Researcher: This site on an ArpU family transcriptional regulator from Paenibacillus mixes greasy helical surface, charges of both signs and a glycine-rich loop. How does an antibody Fv cover the hydrophobic parts while giving the polar groups partners?

The target is: MDAKEMKTAIEKVFKSYRFHSFLNRIDVAEIPEEARLCKAIDEVVSNLDPDEQLLIRERYMKRERITDTQVYSFAFEPSISAVTYMKIRSRAFEKLLYAFSNMGLLAGEGRA

The starting Fv is: VH: EVTLKESGPALVKPTQTLTLTCTFSGFSAFFDLSEFGWIRQPPGKALEWLANIGYGDRKFYNPSLKNRLTISKDTSKNQVVLTMTNMDPVDTATYYCARLFMRAFGVWGQGTMVTVSS VL: DIQMTQSPSSLSASVGDRVTITCLASEDINKKLAWYQQKPGKAPKLLIYAASTLSSGVPSRFSGSGSGTDYTLTISSLQPEDFATYYCQQGYGSVWTFGGGTKVEIK

Modeller: Every structure here is predicted, and every outcome is inferred from those structures, not measured. Residues are numbered sequentially along each chain, not by an antibody scheme. Each round is compared with the parent, the best design so far.

Researcher: What comes of light-chain S55→E in CDR-L2 with S94→G in CDR-L3?

Modeller: The pair ranks far better and becomes the parent. Light-chain S55 has no steady partner, whereas the longer, negative glutamate forms a salt bridge with target R36. Light-chain position 94 loses a faint contact with target G110, and heavy-chain R99 gains a salt bridge to target E34. Charge pairing plausibly helps, though this round cannot separate the edits.

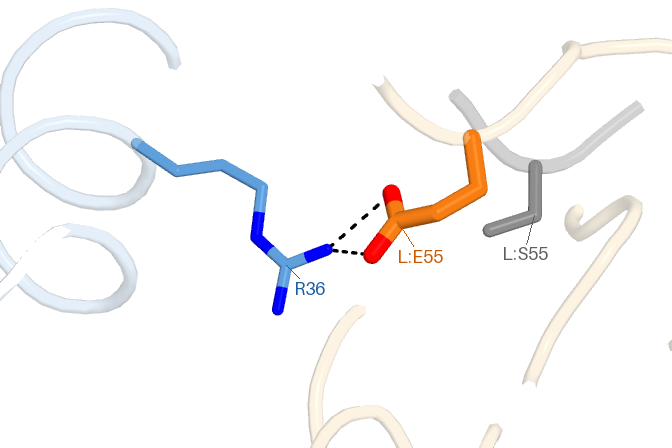
Light-chain S55→E beside target R36, with the old side chain gray, the new one orange and the target blue. In every panel, a dashed line is a polar contact in that particular model; the text goes by what most predictions agree on, which may be fewer bonds.

Researcher: And light-chain G93→S, in CDR-L3?

Modeller: It ranks about the same, so the parent stays. The glycine only grazes target G110 and R111, and serine finds no lasting contact, suggesting that little depends on this position.

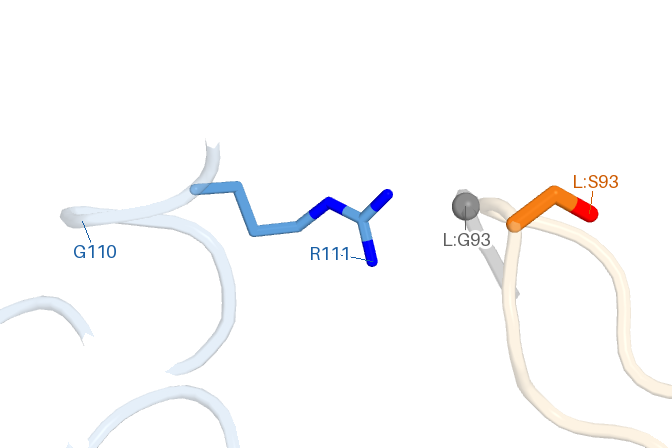
Light-chain G93→S with target G110 and R111.

Researcher: What about heavy-chain L33→K in CDR-H1 with M102→F in CDR-H3?

Modeller: The variant is far less likely to bind, by the model, and is dropped. In the parent, heavy-chain L33 rests against target K12, V13 and L105 and shares a backbone hydrogen bond with L106. Heavy-chain M102 meets target N102 and M103. The variant cannot be placed reliably, so the cause could be the added charge, the rigid ring or both.

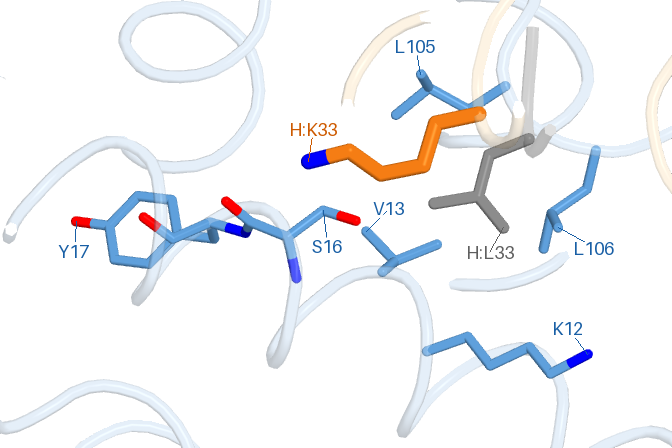
Heavy-chain L33→K laid onto the parent's pose, with target K12, V13, L105 and L106.

Researcher: How does heavy-chain Y55→L in CDR-H2 fare with R103→Y in CDR-H3?

Modeller: The modelled interaction gets weaker, and neither edit is kept. Leucine retains the old tyrosine's contacts with target A9 and K12 but misses L106. Heavy-chain position 103 trades target N102 for S101 and G104. The whole binder also shifts, making blame hard to assign.

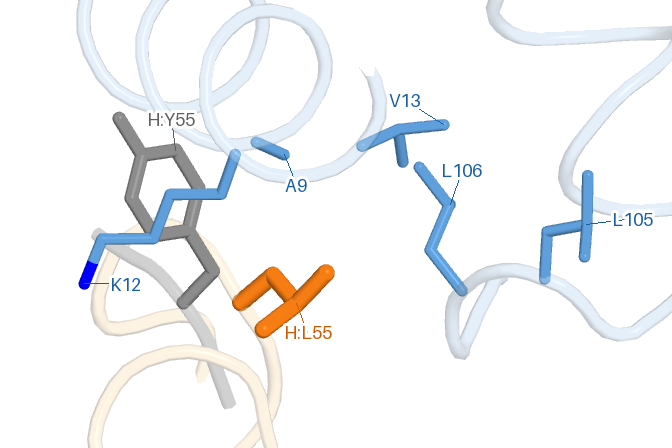
Heavy-chain Y55→L near target A9, K12 and L106, with the parent laid onto the new pose.

Researcher: What does heavy-chain S28→M do in CDR-H1?

Modeller: It is superior by the score and is carried forward. Serine's hydrogen bond to target E34 gives way to methionine lying against target I31, while heavy-chain V2 and F24 lose contact with that isoleucine. Hydrophobic cover from this position may be worth more than a hydrogen bond that competes with water.

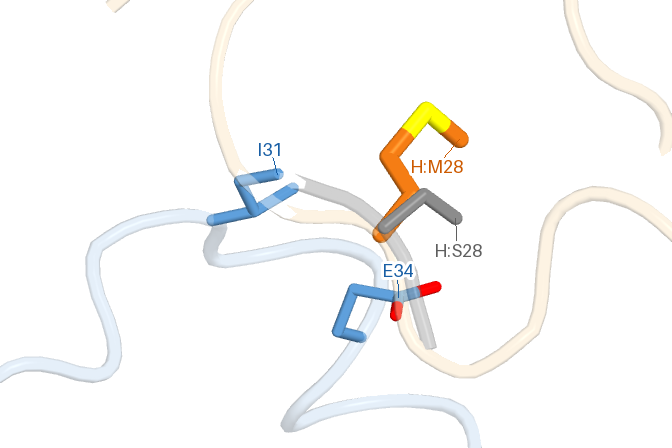
Heavy-chain S28→M with target I31 and E34.

Researcher: And light-chain K32→N, in CDR-L1?

Modeller: That ranks worse, so lysine stays. It only brushes target N102, and asparagine has no steady contact, which explains little. The salt bridge between heavy-chain R99 and target E34 disappears too, so the effect may be indirect.

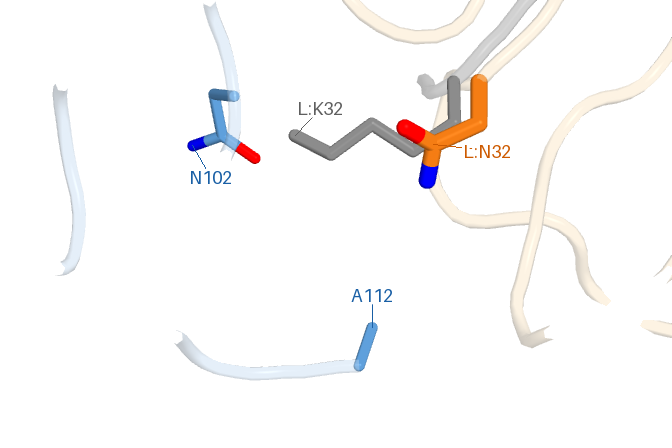
Light-chain K32→N with target N102 and A112.

Researcher: What about heavy-chain F27→Y, in CDR-H1?

Modeller: The modelled interaction is essentially unchanged, and the parent stands. Phenylalanine leans on target F19, tyrosine on target L23. One hydrophobic neighbor seems to substitute for the other, with no evident benefit from the hydroxyl.

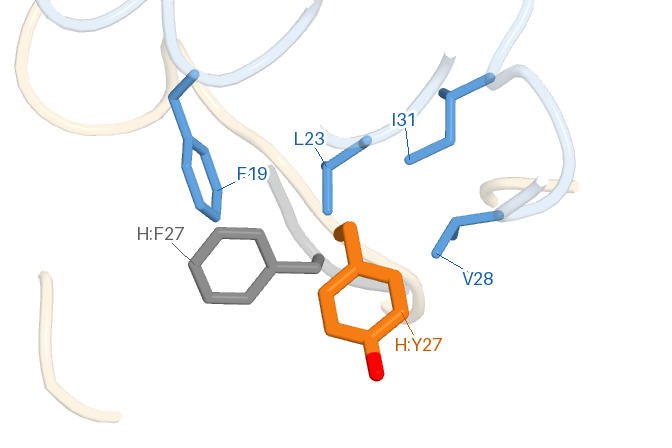
Heavy-chain F27→Y with target F19 and L23.

Researcher: Suppose heavy-chain R58→K in CDR-H2 comes with light-chain G93→S.

Modeller: This is expected to be a stronger binder, and both edits join the parent. Arginine sits against target G108, while lysine keeps the charge but only skims A107 and G108. The serine again has no steady partner, and heavy-chain V2 regains target I31. Since G93→S was neutral on an earlier parent, lysine is the likelier contributor, but the contacts do not show why.

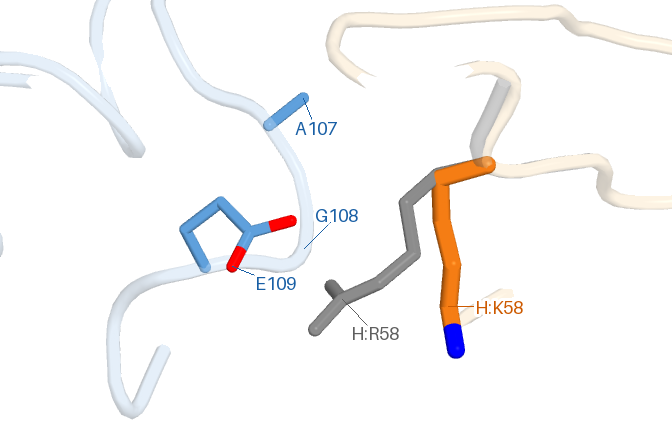
Heavy-chain R58→K with target A107, G108 and E109.

Researcher: How about heavy-chain F27→T with L33→R?

Modeller: They rank far worse and are discarded. The parent's phenylalanine touches target L23, and its leucine target K12 and V13, but the variant has no trustworthy placement. Both rounds that put a positive charge at heavy-chain position 33 fare badly, perhaps through repulsion from target K12, although each includes a second edit.

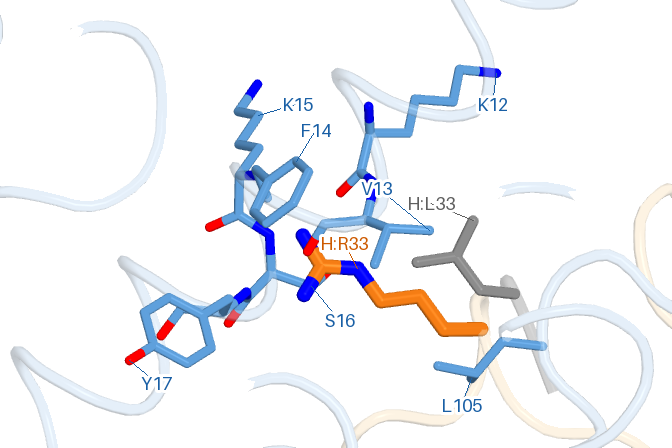
Heavy-chain L33→R laid onto the parent's pose, with target K12, V13 and L105.

Researcher: What happens with light-chain E55→Q?

Modeller: The modelled interaction gets much weaker, so glutamate remains. Glutamine is similar in size but neutral, and the salt bridge to target R36 vanishes. Heavy-chain R99 also loses its bridge to target E34, and heavy-chain F101 leaves target R36 and L37. This single edit suggests that the negative charge steadies the surrounding contacts as well as its own.

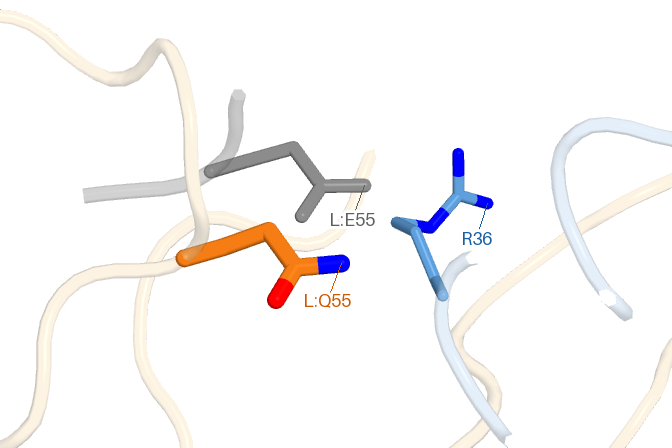
Light-chain E55→Q with target R36.

Researcher: And heavy-chain F27→R with F30→T, both in CDR-H1?

Modeller: That pair is far inferior by the score and is not kept. In the parent, heavy-chain F27 touches target L23, while heavy-chain F30 nestles among target S16, Y17, E34, L37, C38, I41 and L105. Without the two rings, no dependable arrangement emerges, probably because so much hydrophobic packing is lost.

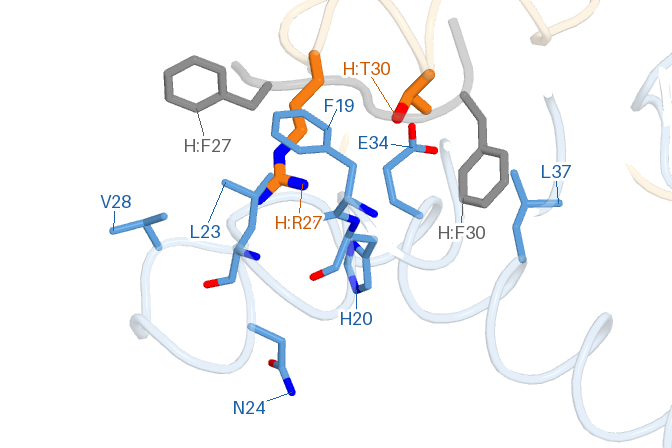
Heavy-chain F27→R and F30→T laid onto the parent's pose, with target F19, L23, E34 and L37.

Researcher: What does heavy-chain F30→T do alone?

Modeller: It also ranks far worse, leaving the parent unchanged. This edit is enough to make the placement uncertain. A short, polar threonine presumably cannot fill the pocket that the ring occupies between target Y17, L37 and I41.

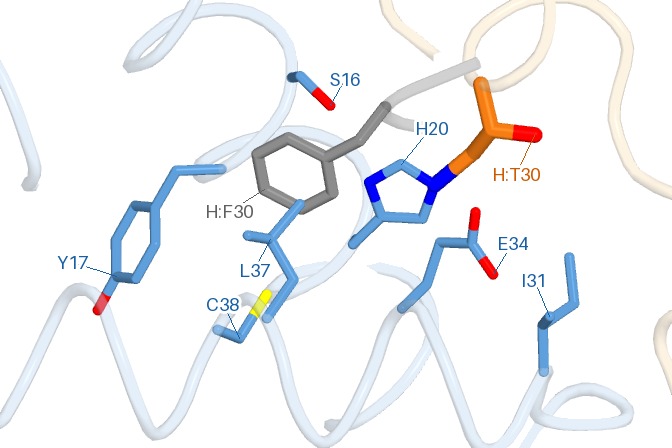
Heavy-chain F30→T with target S16, Y17, E34, L37 and C38.

Researcher: What about heavy-chain M102→L?

Modeller: By the model it is much less likely to bind, so methionine is retained. Methionine lies along target N102 and M103, with a backbone hydrogen bond to the latter, whereas the leucine variant yields no reliable complex. Both are hydrophobic, so the slender, unbranched shape may matter. That would also fit the earlier round containing M102→F.

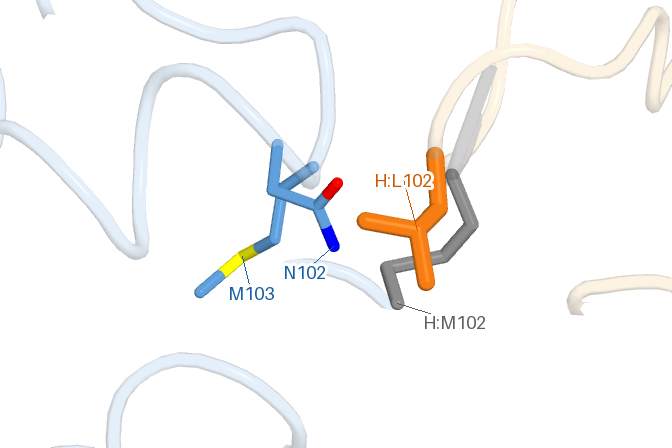
Heavy-chain M102→L laid onto the parent's pose, with target N102 and M103.

Researcher: And heavy-chain F27→L with F30→V?

Modeller: This is expected to be a far weaker binder and is set aside. Its position is too uncertain to say whether contacts with target L23 or the pocket survive. Valine is about threonine's size, so the pocket probably needs bulk as well as hydrophobicity, though the leucine could contribute.

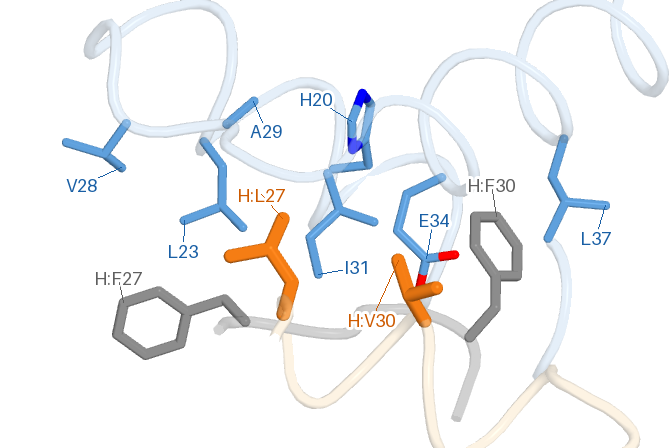
Heavy-chain F27→L and F30→V laid onto the parent's pose, with target L23, E34 and L37.

Researcher: How does heavy-chain L100→V fare in CDR-H3?

Modeller: It ranks better and becomes the parent. Leucine scarcely reaches target M103, and valine only grazes M103 and G104. Elsewhere, heavy-chain E35 gains a salt bridge to target R111, heavy-chain F60 settles against that arginine, and heavy-chain R103 hydrogen-bonds to the backbone of target G110. The smaller side chain may let the target's loop seat differently.

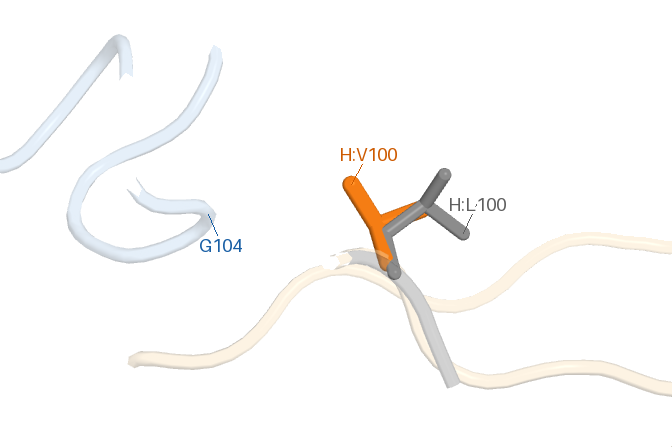
Heavy-chain L100→V with target G104.

Researcher: Which design is best overall?

Modeller: That one, which ranks far better than the start and has a confidently predicted interface. It carries heavy-chain S28→M, R58→K and L100→V, plus light-chain S55→E, G93→S and S94→G.

Its sequence is: VH: EVTLKESGPALVKPTQTLTLTCTFSGFMAFFDLSEFGWIRQPPGKALEWLANIGYGDKKFYNPSLKNRLTISKDTSKNQVVLTMTNMDPVDTATYYCARVFMRAFGVWGQGTMVTVSS VL: DIQMTQSPSSLSASVGDRVTITCLASEDINKKLAWYQQKPGKAPKLLIYAASTLESGVPSRFSGSGSGTDYTLTISSLQPEDFATYYCQQGYSGVWTFGGGTKVEIK

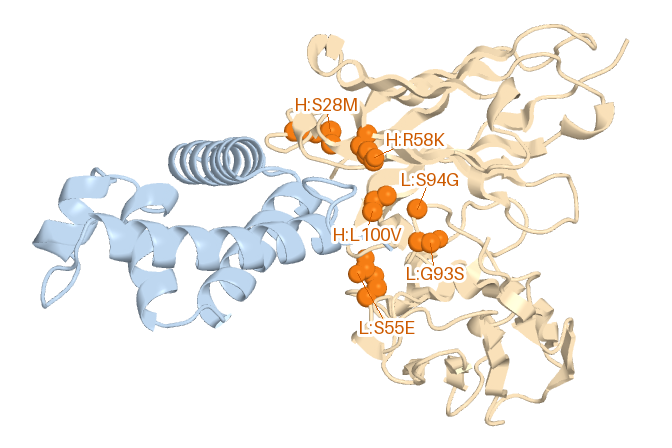
The final complex, with the target pale blue, the binder pale orange and side chains that differ from the start as orange spheres.

Researcher: So what does this target want from a binder?

Modeller: The predictions favor a hydrophobic core flanked by paired charges. Single edits most clearly support a large aromatic at heavy-chain 30 in the pocket, a flexible methionine at heavy-chain 102 against target M103, and a negative charge at light-chain 55 facing target R36. They also favor heavy-chain M28 over target I31, the compact heavy-chain V100, and keeping light-chain K32.

Support for heavy-chain L33 and Y55 near target K12 comes only from paired edits, while heavy-chain 27 accepts either phenylalanine or tyrosine. The predictions argue against shrinking heavy-chain F30, branching heavy-chain 102, neutralizing light-chain E55 and, less certainly, putting a positive charge at heavy-chain 33.